Reshaping an antibody interface against a LAGLIDADG domain protein

The starting design was an antibody Fv, made of the variable domains of a heavy chain (HC) and a light chain (LC). It was modelled against a homing endonuclease LAGLIDADG domain-containing protein from a Cloacimonadota bacterium, possibly just one domain of it.

Target sequence: MQLTIPLPASSQVLFGFIIDSMEGTAIHSQGADKNQLILTLHPSTLPELQTFCAAWNGYYINQPQLQLNLEAIMNTTNISYELHSPGEICNV

Starting design: VH: EVKLLESGGGLVQPGGSQKLSCAASGFTFSDFWMSWVRQAPGKGLEWIGEINPGGSTTNYTPSLKDKFIISRDNAKNTLYLQMSKVRSEDTALYYCAREAHGGMGYWGQGTTLTVSS VL: DIVMTQAAFSNPVTLGTSASISCRSSKSVVLSGGMILLYWYLQKPGQSPQLLIYQASYRFSGVPDRFSSSGSGTDFTLRISRVEAEDVGVYYCAQSLNNLSTFGGGTKLEIK

The predicted pose of the binder on its target:
Amino acid sequence: MQLTIPLPASSQVLFGFIIDSMEGTAIHSQGADKNQLILTLHPSTLPELQTFCAAWNGYYINQPQLQLNLEAIMNTTNISYELHSPGEICNV
Amino acid sequence: EVKLLESGGGLVQPGGSQKLSCAASGFTFSDFWMSWVRQAPGKGLEWIGEINPGGSTTNYTPSLKDKFIISRDNAKNTLYLQMSKVRSEDTALYYCAREAHGGMGYWGQGTTLTVSS
Amino acid sequence: DIVMTQAAFSNPVTLGTSASISCRSSKSVVLSGGMILLYWYLQKPGQSPQLLIYQASYRFSGVPDRFSSSGSGTDFTLRISRVEAEDVGVYYCAQSLNNLSTFGGGTKLEIK
């Protein structure tokens, strides 16, 4: 599956570095807009991505423009995948 | 501290070519998108284009695409703007800028290109 | 291309009062996923431009809290409370959607 992540170009370096350190979770690539990152992943690694998004949002608690809403991202990519937590997966 | 210093301006005859440089320091140059913006005397800002961190992707204002070539040398921490077939309307102050939050967060002081009449 | 429209001049303001500067885009500047790629820059006389507001509503580092911005999709407003003499200059809005940035024509802030 592919997810299109809205993330400023300046934040994509750290995000990509951390994703690369999470072996087998996802592969990242440049989106069509420079402020988009594409994650390619198997649905079975979605729980690991959920955990990462929660940590990322916790780190950026005071910078909401950098926080991720994984449910909204999945809806924007027209992916019908049922999440096991409240509807906002990165809000744990 | 982020520092950008443009150079290579000066007087150029119509139809000529020029290469502008932007020397970067105070940050990891190879991590950031870079942009060129110009300002004609007494006029507003005009975005020329941008280049990705690796130098493999460039984006341009469509009307300027065939006139300008943006490049970078990450080993020298330097951004370039190559201009060809310059005309009097290319007389301007040329700025380089570093990306921040999807915009142009840090700017140099600019270098002036003057195309003689 | 997305055209950004600004009035060339603001109404002159008295020091210590509020000013508002408007910007309109010809198309939505909202990236898929909700990020608003709208930016405000100030160019003080004889200086390089500086980033004031990023992503429609966030102040860049070092920008005083008397600068704020609001807006949606195509209509944006920069507000300056308690205008100071150092706020004189030309204010540009810009958008960066679809790998093509465009500036508005700039709005000159004048003090009475």

Residues are numbered sequentially along each chain, not by an antibody scheme, and those without an HC or LC label belong to the target. All structures and all shifts in binding described here were computed, and none was checked by experiment.

At the start, HC Glu50 formed a salt bridge with target Lys34, and HC Trp33 lay against that lysine and Ala9. HC Glu99 and the backbone of HC His101 hydrogen-bonded to Ser10. LC Asn98 and LC Asn99 held the target loop from Ala32 to Lys34 through hydrogen bonds. In CDR-L1, the first binding loop of the light chain, LC Leu31 rested on Asp33, Asn35 and Gln36, while LC Met35 covered Pro6, Leu7 and Pro8. Each trial was compared with the best design up to then, called the reference.

1. Swapping HC Asp31 to Thr, LC Tyr54 to Asp and LC Tyr58 to Thr gave a design that ranked higher and became the reference. HC 31 lost its contact with Val13, and the smaller LC residues gave up nearly all the contact the tyrosines had made with Gln65. Elsewhere, HC Glu99 traded much of its hold on Ala9 and Ser10 for a salt bridge with Lys34, and HC His101 gained a hydrogen bond to Ser10 and packing against Leu66. These indirect gains may have outweighed the losses, though no single swap can be credited.

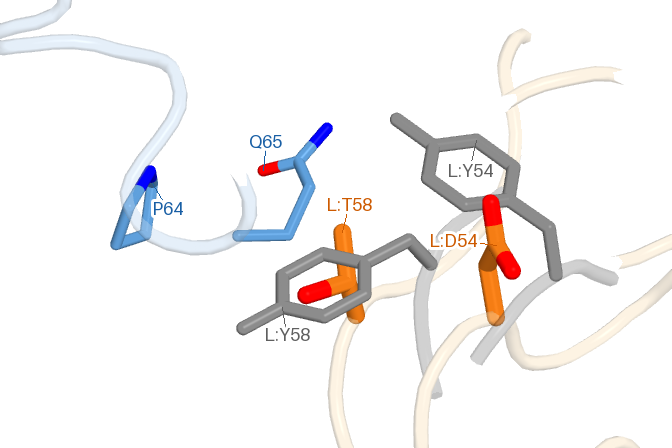
LC Tyr54 to Asp and LC Tyr58 to Thr, with old side chains in gray, new ones in orange and target Pro64 and Gln65 in blue. Each close-up shows one of several predicted models, with close polar atoms joined by dashes; only those that persist from model to model count as bonds in the text.

2. With HC Glu99 to Tyr and LC Leu31 to Phe, the design ranked far lower. It could not be placed reliably on the target, so its contacts are unknown. Tyrosine lacks the charge that paired with Lys34, and a rigid phenyl ring may have fitted poorly where leucine lay among Pro6, Asp33, Asn35 and Gln36. Either swap could have been responsible.

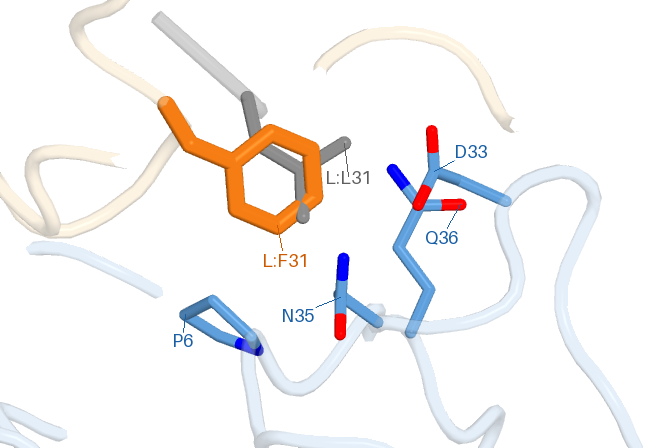
LC Leu31 to Phe, beside target Pro6, Asp33, Asn35 and Gln36.

3. The single swap of LC Met35 to Trp ranked far lower. Methionine had lain along Pro6, Leu7 and Pro8, whereas the variant yielded no trustworthy complex. The broad, stiff indole was probably hard to accommodate in a space that had held a slender, flexible chain.

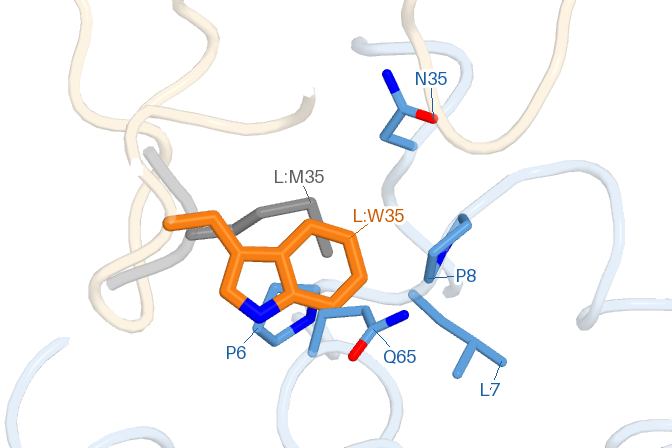
LC Met35 to Trp, with target Pro6, Leu7, Pro8, Asn35 and Gln65.

4. This trial combined LC Ser32 to Tyr, LC Gly33 to Phe, LC Gly34 to Ser and LC Ser96 to Asp, and it ranked lower. The old residues had at most grazed the target. Now the tyrosine met Thr4 and Pro6 and hydrogen-bonded to Gln36, the phenylalanine lay on Ala72, Ile73 and Thr76, and the aspartate paired with Lys34. LC Leu31 lost Pro6, but the contacts hardly explain the drop. Replacing both glycines may have strained the loop, a cost that added contacts need not repay.

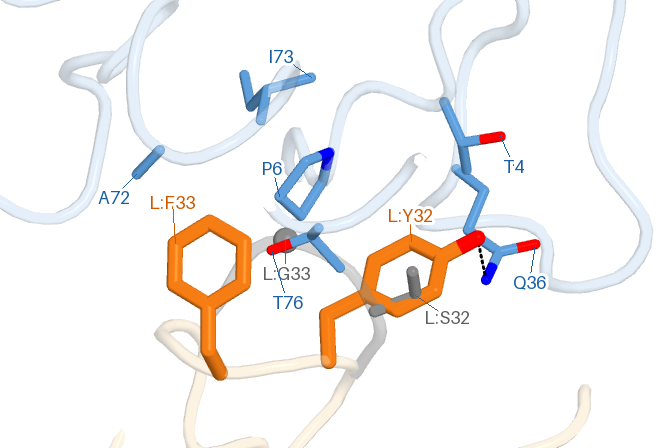
LC Ser32 to Tyr and LC Gly33 to Phe, near target Thr4, Pro6, Gln36, Ala72, Ile73 and Thr76.

5. Together, HC His101 to Ile, LC Met35 to Ile and LC Leu97 to Tyr ranked lower. The HC isoleucine kept Pro8, exchanged Leu66 for Gln65 and bonded to Ser10 through its backbone. The LC isoleucine no longer reached Leu7, and the tyrosine only brushed Asp33, as leucine had. Among the losses elsewhere was the salt bridge from HC Glu99 to Lys34, a plausible contributor to the decline.

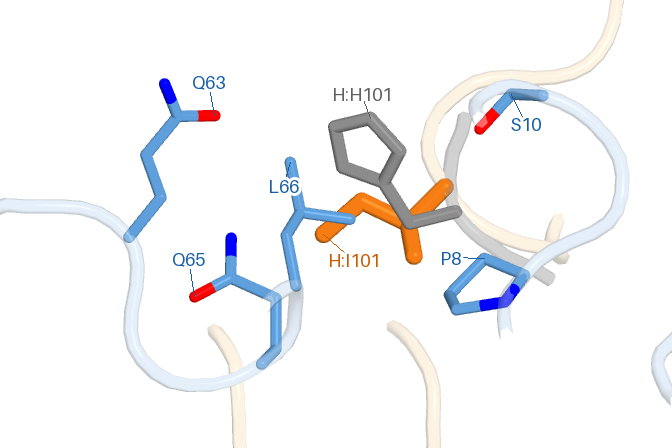
HC His101 to Ile, among target Pro8, Ser10, Gln65 and Leu66.

6. A variant carrying HC Glu50 to Leu, HC Glu99 to Val, LC Ser32 to Lys and LC Gly34 to Arg ranked far lower. No dependable binding arrangement emerged. Both glutamates had formed salt bridges with Lys34, and burying a lysine beside hydrocarbon with no countercharge is costly. That is a likely explanation, although the new positive charges in CDR-L1 may also have mattered.

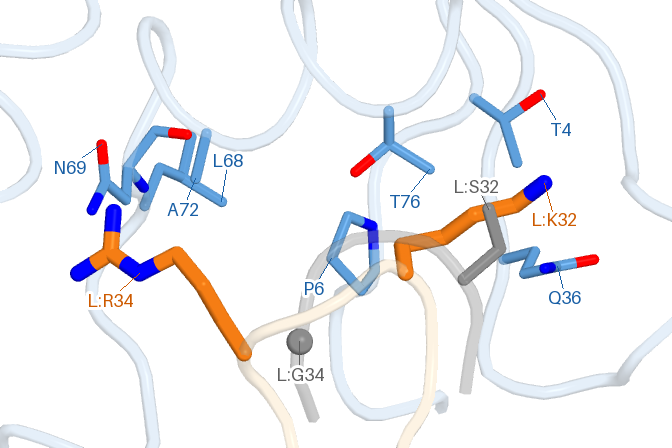
LC Ser32 to Lys and LC Gly34 to Arg, overlaid on the reference pose near target Pro6, Gln36, Leu68, Asn69 and Thr76.

7. When LC Gly33 to Ser was paired with LC Leu97 to Tyr, the result ranked far lower. Its position on the target was uncertain. The glycine had only skimmed Pro6 and Thr76, and the leucine Asp33, so the old contacts do not account for so large a fall. Glycine permits backbone angles that other residues resist, and the loop may have relied on that freedom.

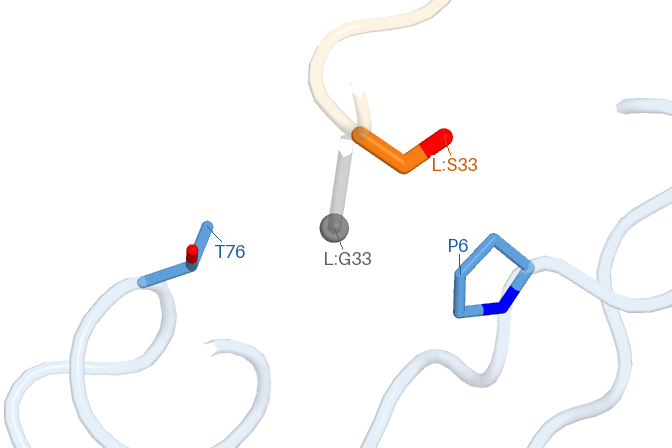
LC Gly33 to Ser, next to target Pro6 and Thr76.

8. LC Ser32 to Arg, made alongside LC Leu97 to Glu, ranked lower. Where serine had made only glancing contact, arginine lay against Thr76 and hydrogen-bonded to its backbone. The glutamate stayed at the fringe of Asp33. Repulsion between those acids, or the cost of immobilizing a long arginine, could have outweighed the new bond.

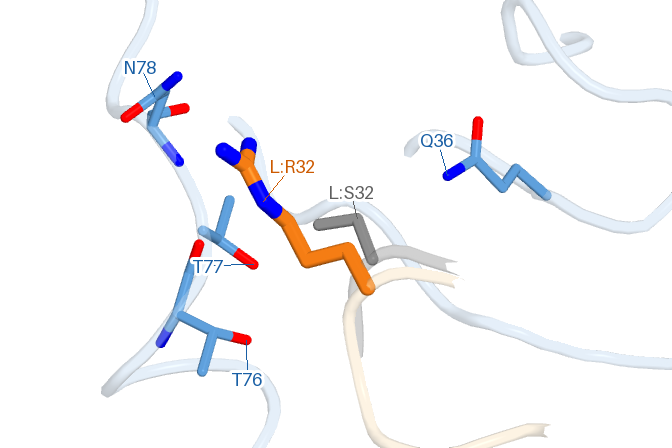
LC Ser32 to Arg, with target Gln36, Thr76, Thr77 and Asn78.

9. Changing LC Leu37 to Val left the ranking about level, and the swap was not kept. Leucine had faint contact with Asp33 and Asn35, and valine with Asn35 alone. LC Met35 picked up Asn35 and LC Thr58 settled against Gln65, without evident net benefit.

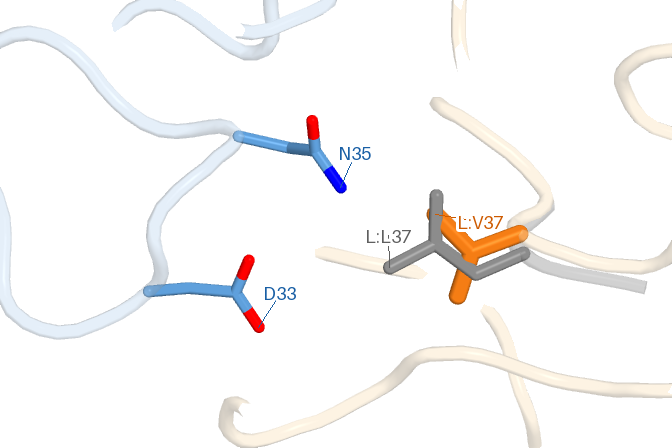
LC Leu37 to Val, beside target Asp33 and Asn35.

10. With LC Gly34 to Phe, LC Met35 to Arg, LC Leu37 to Phe and LC Ser96 to Ala, the design ranked higher and became the reference. Glycine had made no lasting contact, but LC Phe34 nestled against Pro6, Leu68, Asn69, Ala72 and Ile73, a largely nonpolar patch suited to an aromatic ring. LC Arg35 kept methionine's packing against Pro6 and Pro8 and added hydrogen bonds to the backbone of Pro6, Gln65 and Gln67. Arginine can do both jobs because its hydrocarbon stem ends in a group rich in hydrogen-bond donors. LC Phe37 met Pro8 and Asn35, and the LC Ala96 backbone bonded to Asn35. The gains apparently outweighed the loss of the bond from HC His101 to Ser10 and of some LC Leu31 packing, but this trial could not apportion the credit.

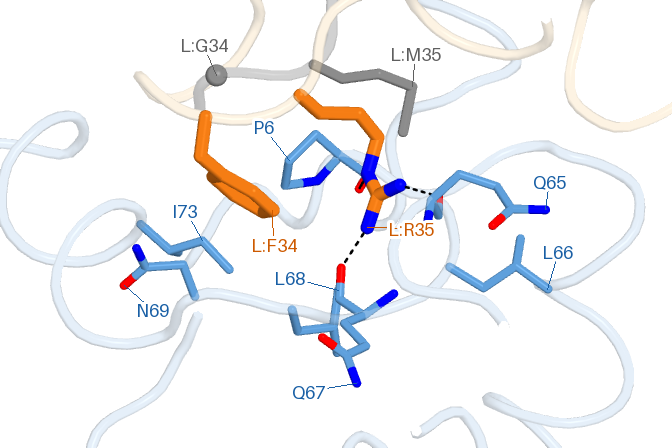
LC Gly34 to Phe and LC Met35 to Arg, with target Pro6, Gln65 through Asn69, and Ile73.

11. The combination of HC His101 to Ile, LC Asp54 to Asn and LC Asn99 to Tyr ranked far lower. The modelled complex was too uncertain to interpret. In the reference, the histidine had rested on Pro8 and Leu66, the aspartate had bonded to Gln65, and the asparagine to the backbone of Ala32 and Lys34. Tyrosine seems unlikely to reproduce that compact amide's bonds, though the other swaps may have shared the blame.

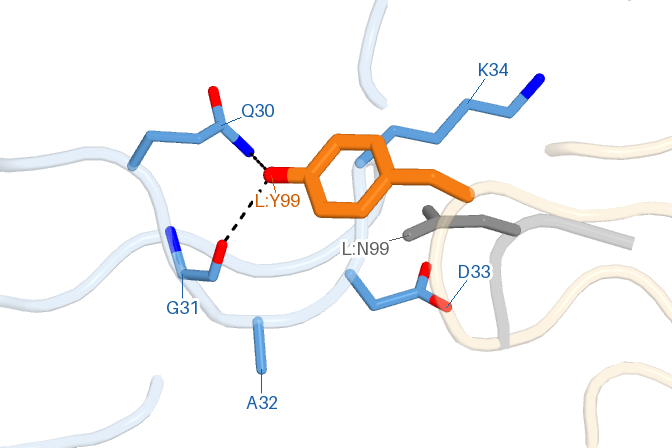
LC Asn99 to Tyr, along the target stretch from Gln30 to Lys34.

12. HC His101 to Thr and LC Phe37 to Met ranked higher as a pair, and both entered the reference. Threonine kept Pro8 and Leu66 and added Gln65, while methionine kept Asn35 and released Pro8. LC Leu31 regained Asp33 and Asn35, and LC Ser32 bonded to Gln36, although LC Asp54 lost its hydrogen bond to Gln65. Removing the rings may have let neighboring residues settle more comfortably.

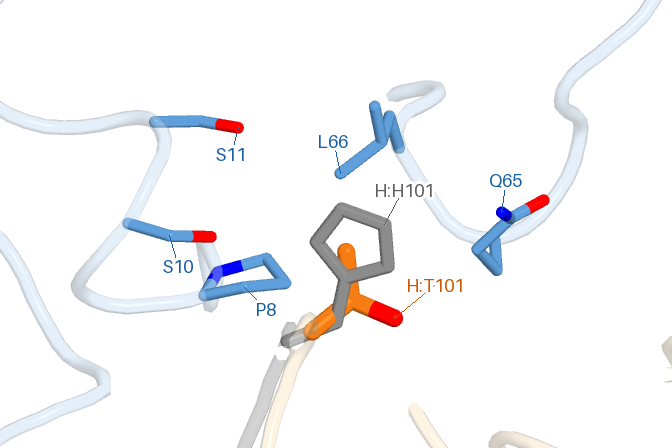
HC His101 to Thr, among target Pro8, Ser10, Ser11, Gln65 and Leu66.

13. Swapping LC Phe34 to Gly and LC Arg35 to Met, the starting residues, produced a design that ranked far lower. Glycine left the patch around Leu68, Ala72 and Ile73 uncovered. Methionine lay along Pro6, Leu7 and Pro8 again, but without arginine's bonds to the target backbone. The phenylalanine and arginine thus mattered greatly as a pair to predicted binding, with their separate shares unresolved here.

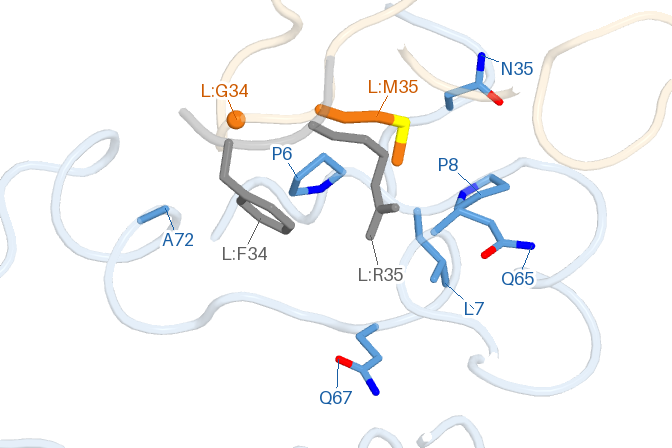
LC Phe34 to Gly and LC Arg35 to Met, near target Pro6, Leu7, Pro8, Gln65, Gln67 and Ala72.

14. On its own, LC Leu31 to Met ranked higher and was carried into the reference. Methionine touched the same residues as leucine: Pro6, Asp33, Asn35 and Gln36. LC Asn99 recovered its packing against Asp33, while HC Thr101 lost Gln65 and LC Ser32 lost its bond to Gln36. These exchanges offer no clear reason for the gain, but an unbranched chain may have followed the surface more easily.

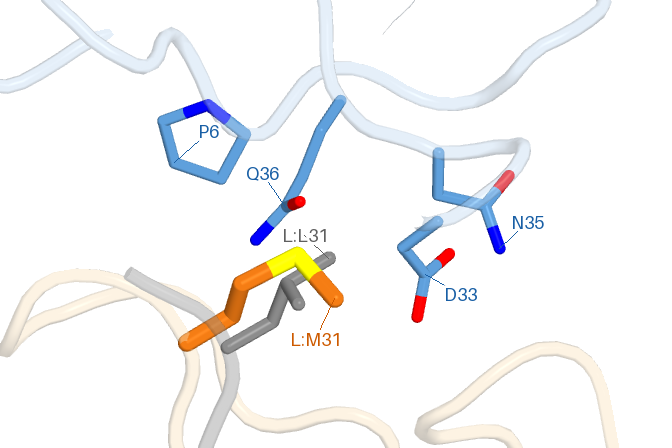
LC Leu31 to Met, beside target Pro6, Asp33, Asn35 and Gln36.

15. After LC Ser32 to Ala, the ranking was essentially unchanged, so the reference kept serine. Both residues lay against Pro6. The backbone hydrogen bond to Thr76 gave way to nonpolar contact with Ile73, which suggests a roughly even trade.

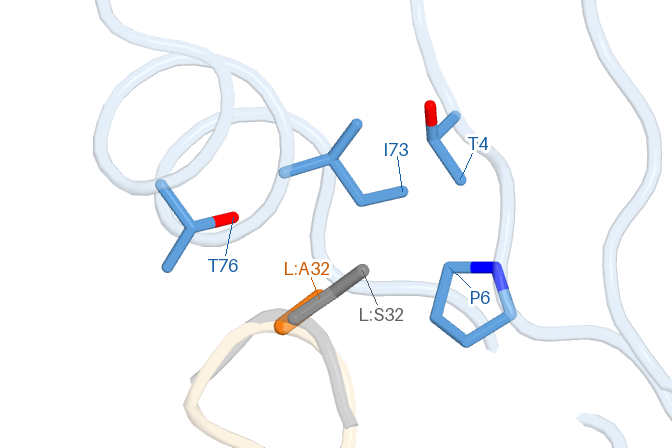
LC Ser32 to Ala, with target Thr4, Pro6, Ile73 and Thr76.

16. The variant with LC Arg35 to Tyr ranked far lower. Tyrosine still touched Pro6 and bonded to the Gln67 backbone, but it lost Pro8 and the bonds to Pro6 and Gln65. Its neighbor LC Phe34 also came away from Leu68 and Asn69. A hydroxyl on a rigid ring apparently could not replace arginine's fan of donors.

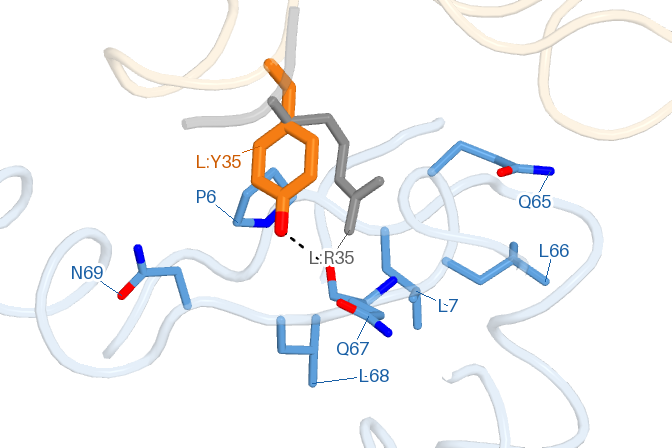
LC Arg35 to Tyr, with target Pro6, Leu7 and Gln65 through Asn69.

17. Changing LC Arg35 to Leu gave a design that ranked far lower. Leucine retained only the packing against Pro6, as its side chain cannot form hydrogen bonds. The bonds from HC Ala100 to Ser10 and from LC Gln55 to the Gln65 backbone disappeared too. This suggests that arginine helped seat the wider interface, and that nonpolar contact alone was not enough here.

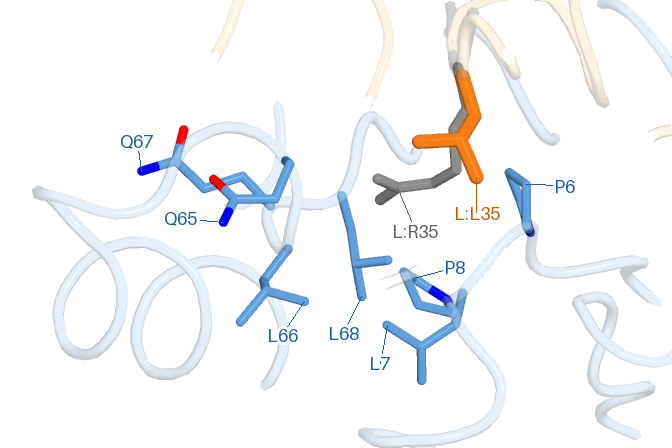
LC Arg35 to Leu, with target Pro6 through Pro8 and Gln65 through Leu68.

18. With LC Asn99 to Gln, the design ranked far lower. Glutamine kept the hydrogen bond to the Ala32 backbone but lost the one to Lys34, along with the packing against Asp33. Both side chains end in an amide, so the extra methylene probably carried that group out of register with the target loop.

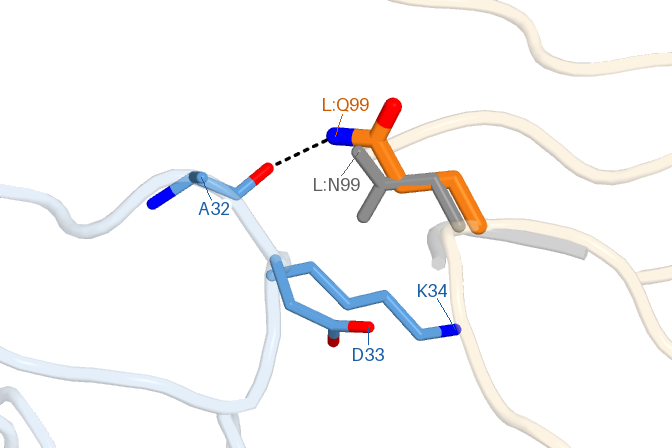
LC Asn99 to Gln, beside target Ala32, Asp33 and Lys34.

The best design overall came from trial 14 and ranked far higher than the start in predicted binding. Its heavy chain carried HC Asp31 to Thr and HC His101 to Thr. Its light chain carried LC Leu31 to Met, LC Gly34 to Phe, LC Met35 to Arg, LC Leu37 to Met, LC Tyr54 to Asp, LC Tyr58 to Thr and LC Ser96 to Ala.

Final design: VH: EVKLLESGGGLVQPGGSQKLSCAASGFTFSTFWMSWVRQAPGKGLEWIGEINPGGSTTNYTPSLKDKFIISRDNAKNTLYLQMSKVRSEDTALYYCAREATGGMGYWGQGTTLTVSS VL: DIVMTQAAFSNPVTLGTSASISCRSSKSVVMSGFRIMLYWYLQKPGQSPQLLIDQASTRFSGVPDRFSSSGSGTDFTLRISRVEAEDVGVYYCAQALNNLSTFGGGTKLEIK

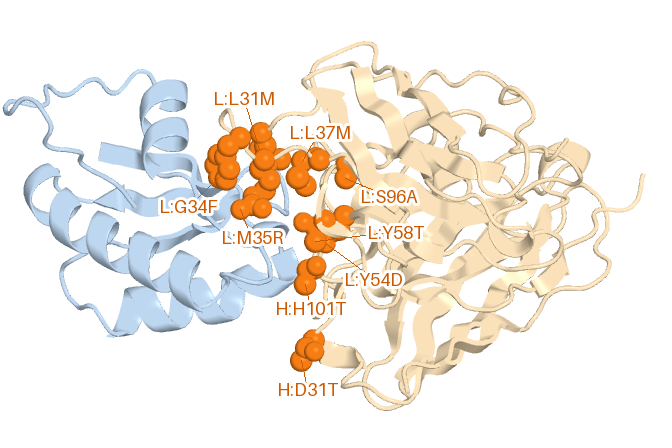
The whole final complex, with the target in pale blue, the binder in pale orange and side chains that differ from the start as orange spheres.

Against this target, the predictions favor side chains that reach its exposed loop backbone with well-placed hydrogen bonds. The clearest cases, each tested by single swaps, were arginine at LC 35, bridging Pro6, Gln65 and Gln67, and asparagine at LC 99, spanning Ala32 and Lys34. They also favor phenylalanine at LC 34 over the nonpolar patch around Leu68 and Ile73, and acids at HC 50 and HC 99 that join HC Trp33 around Lys34, although that evidence came from combined swaps. Flexible methionine was preferred at LC 31, and methionine at LC 37 with a small threonine at HC 101 was preferred as a pair.

The predictions argue against aromatic or branched nonpolar residues at LC 35 and a longer side chain at LC 99. More tentatively, they discourage removing the charged partners of Lys34 or replacing LC Gly33 or LC Leu97. Small residues sufficed at LC 32, where variants with larger ones gained contacts and still ranked lower.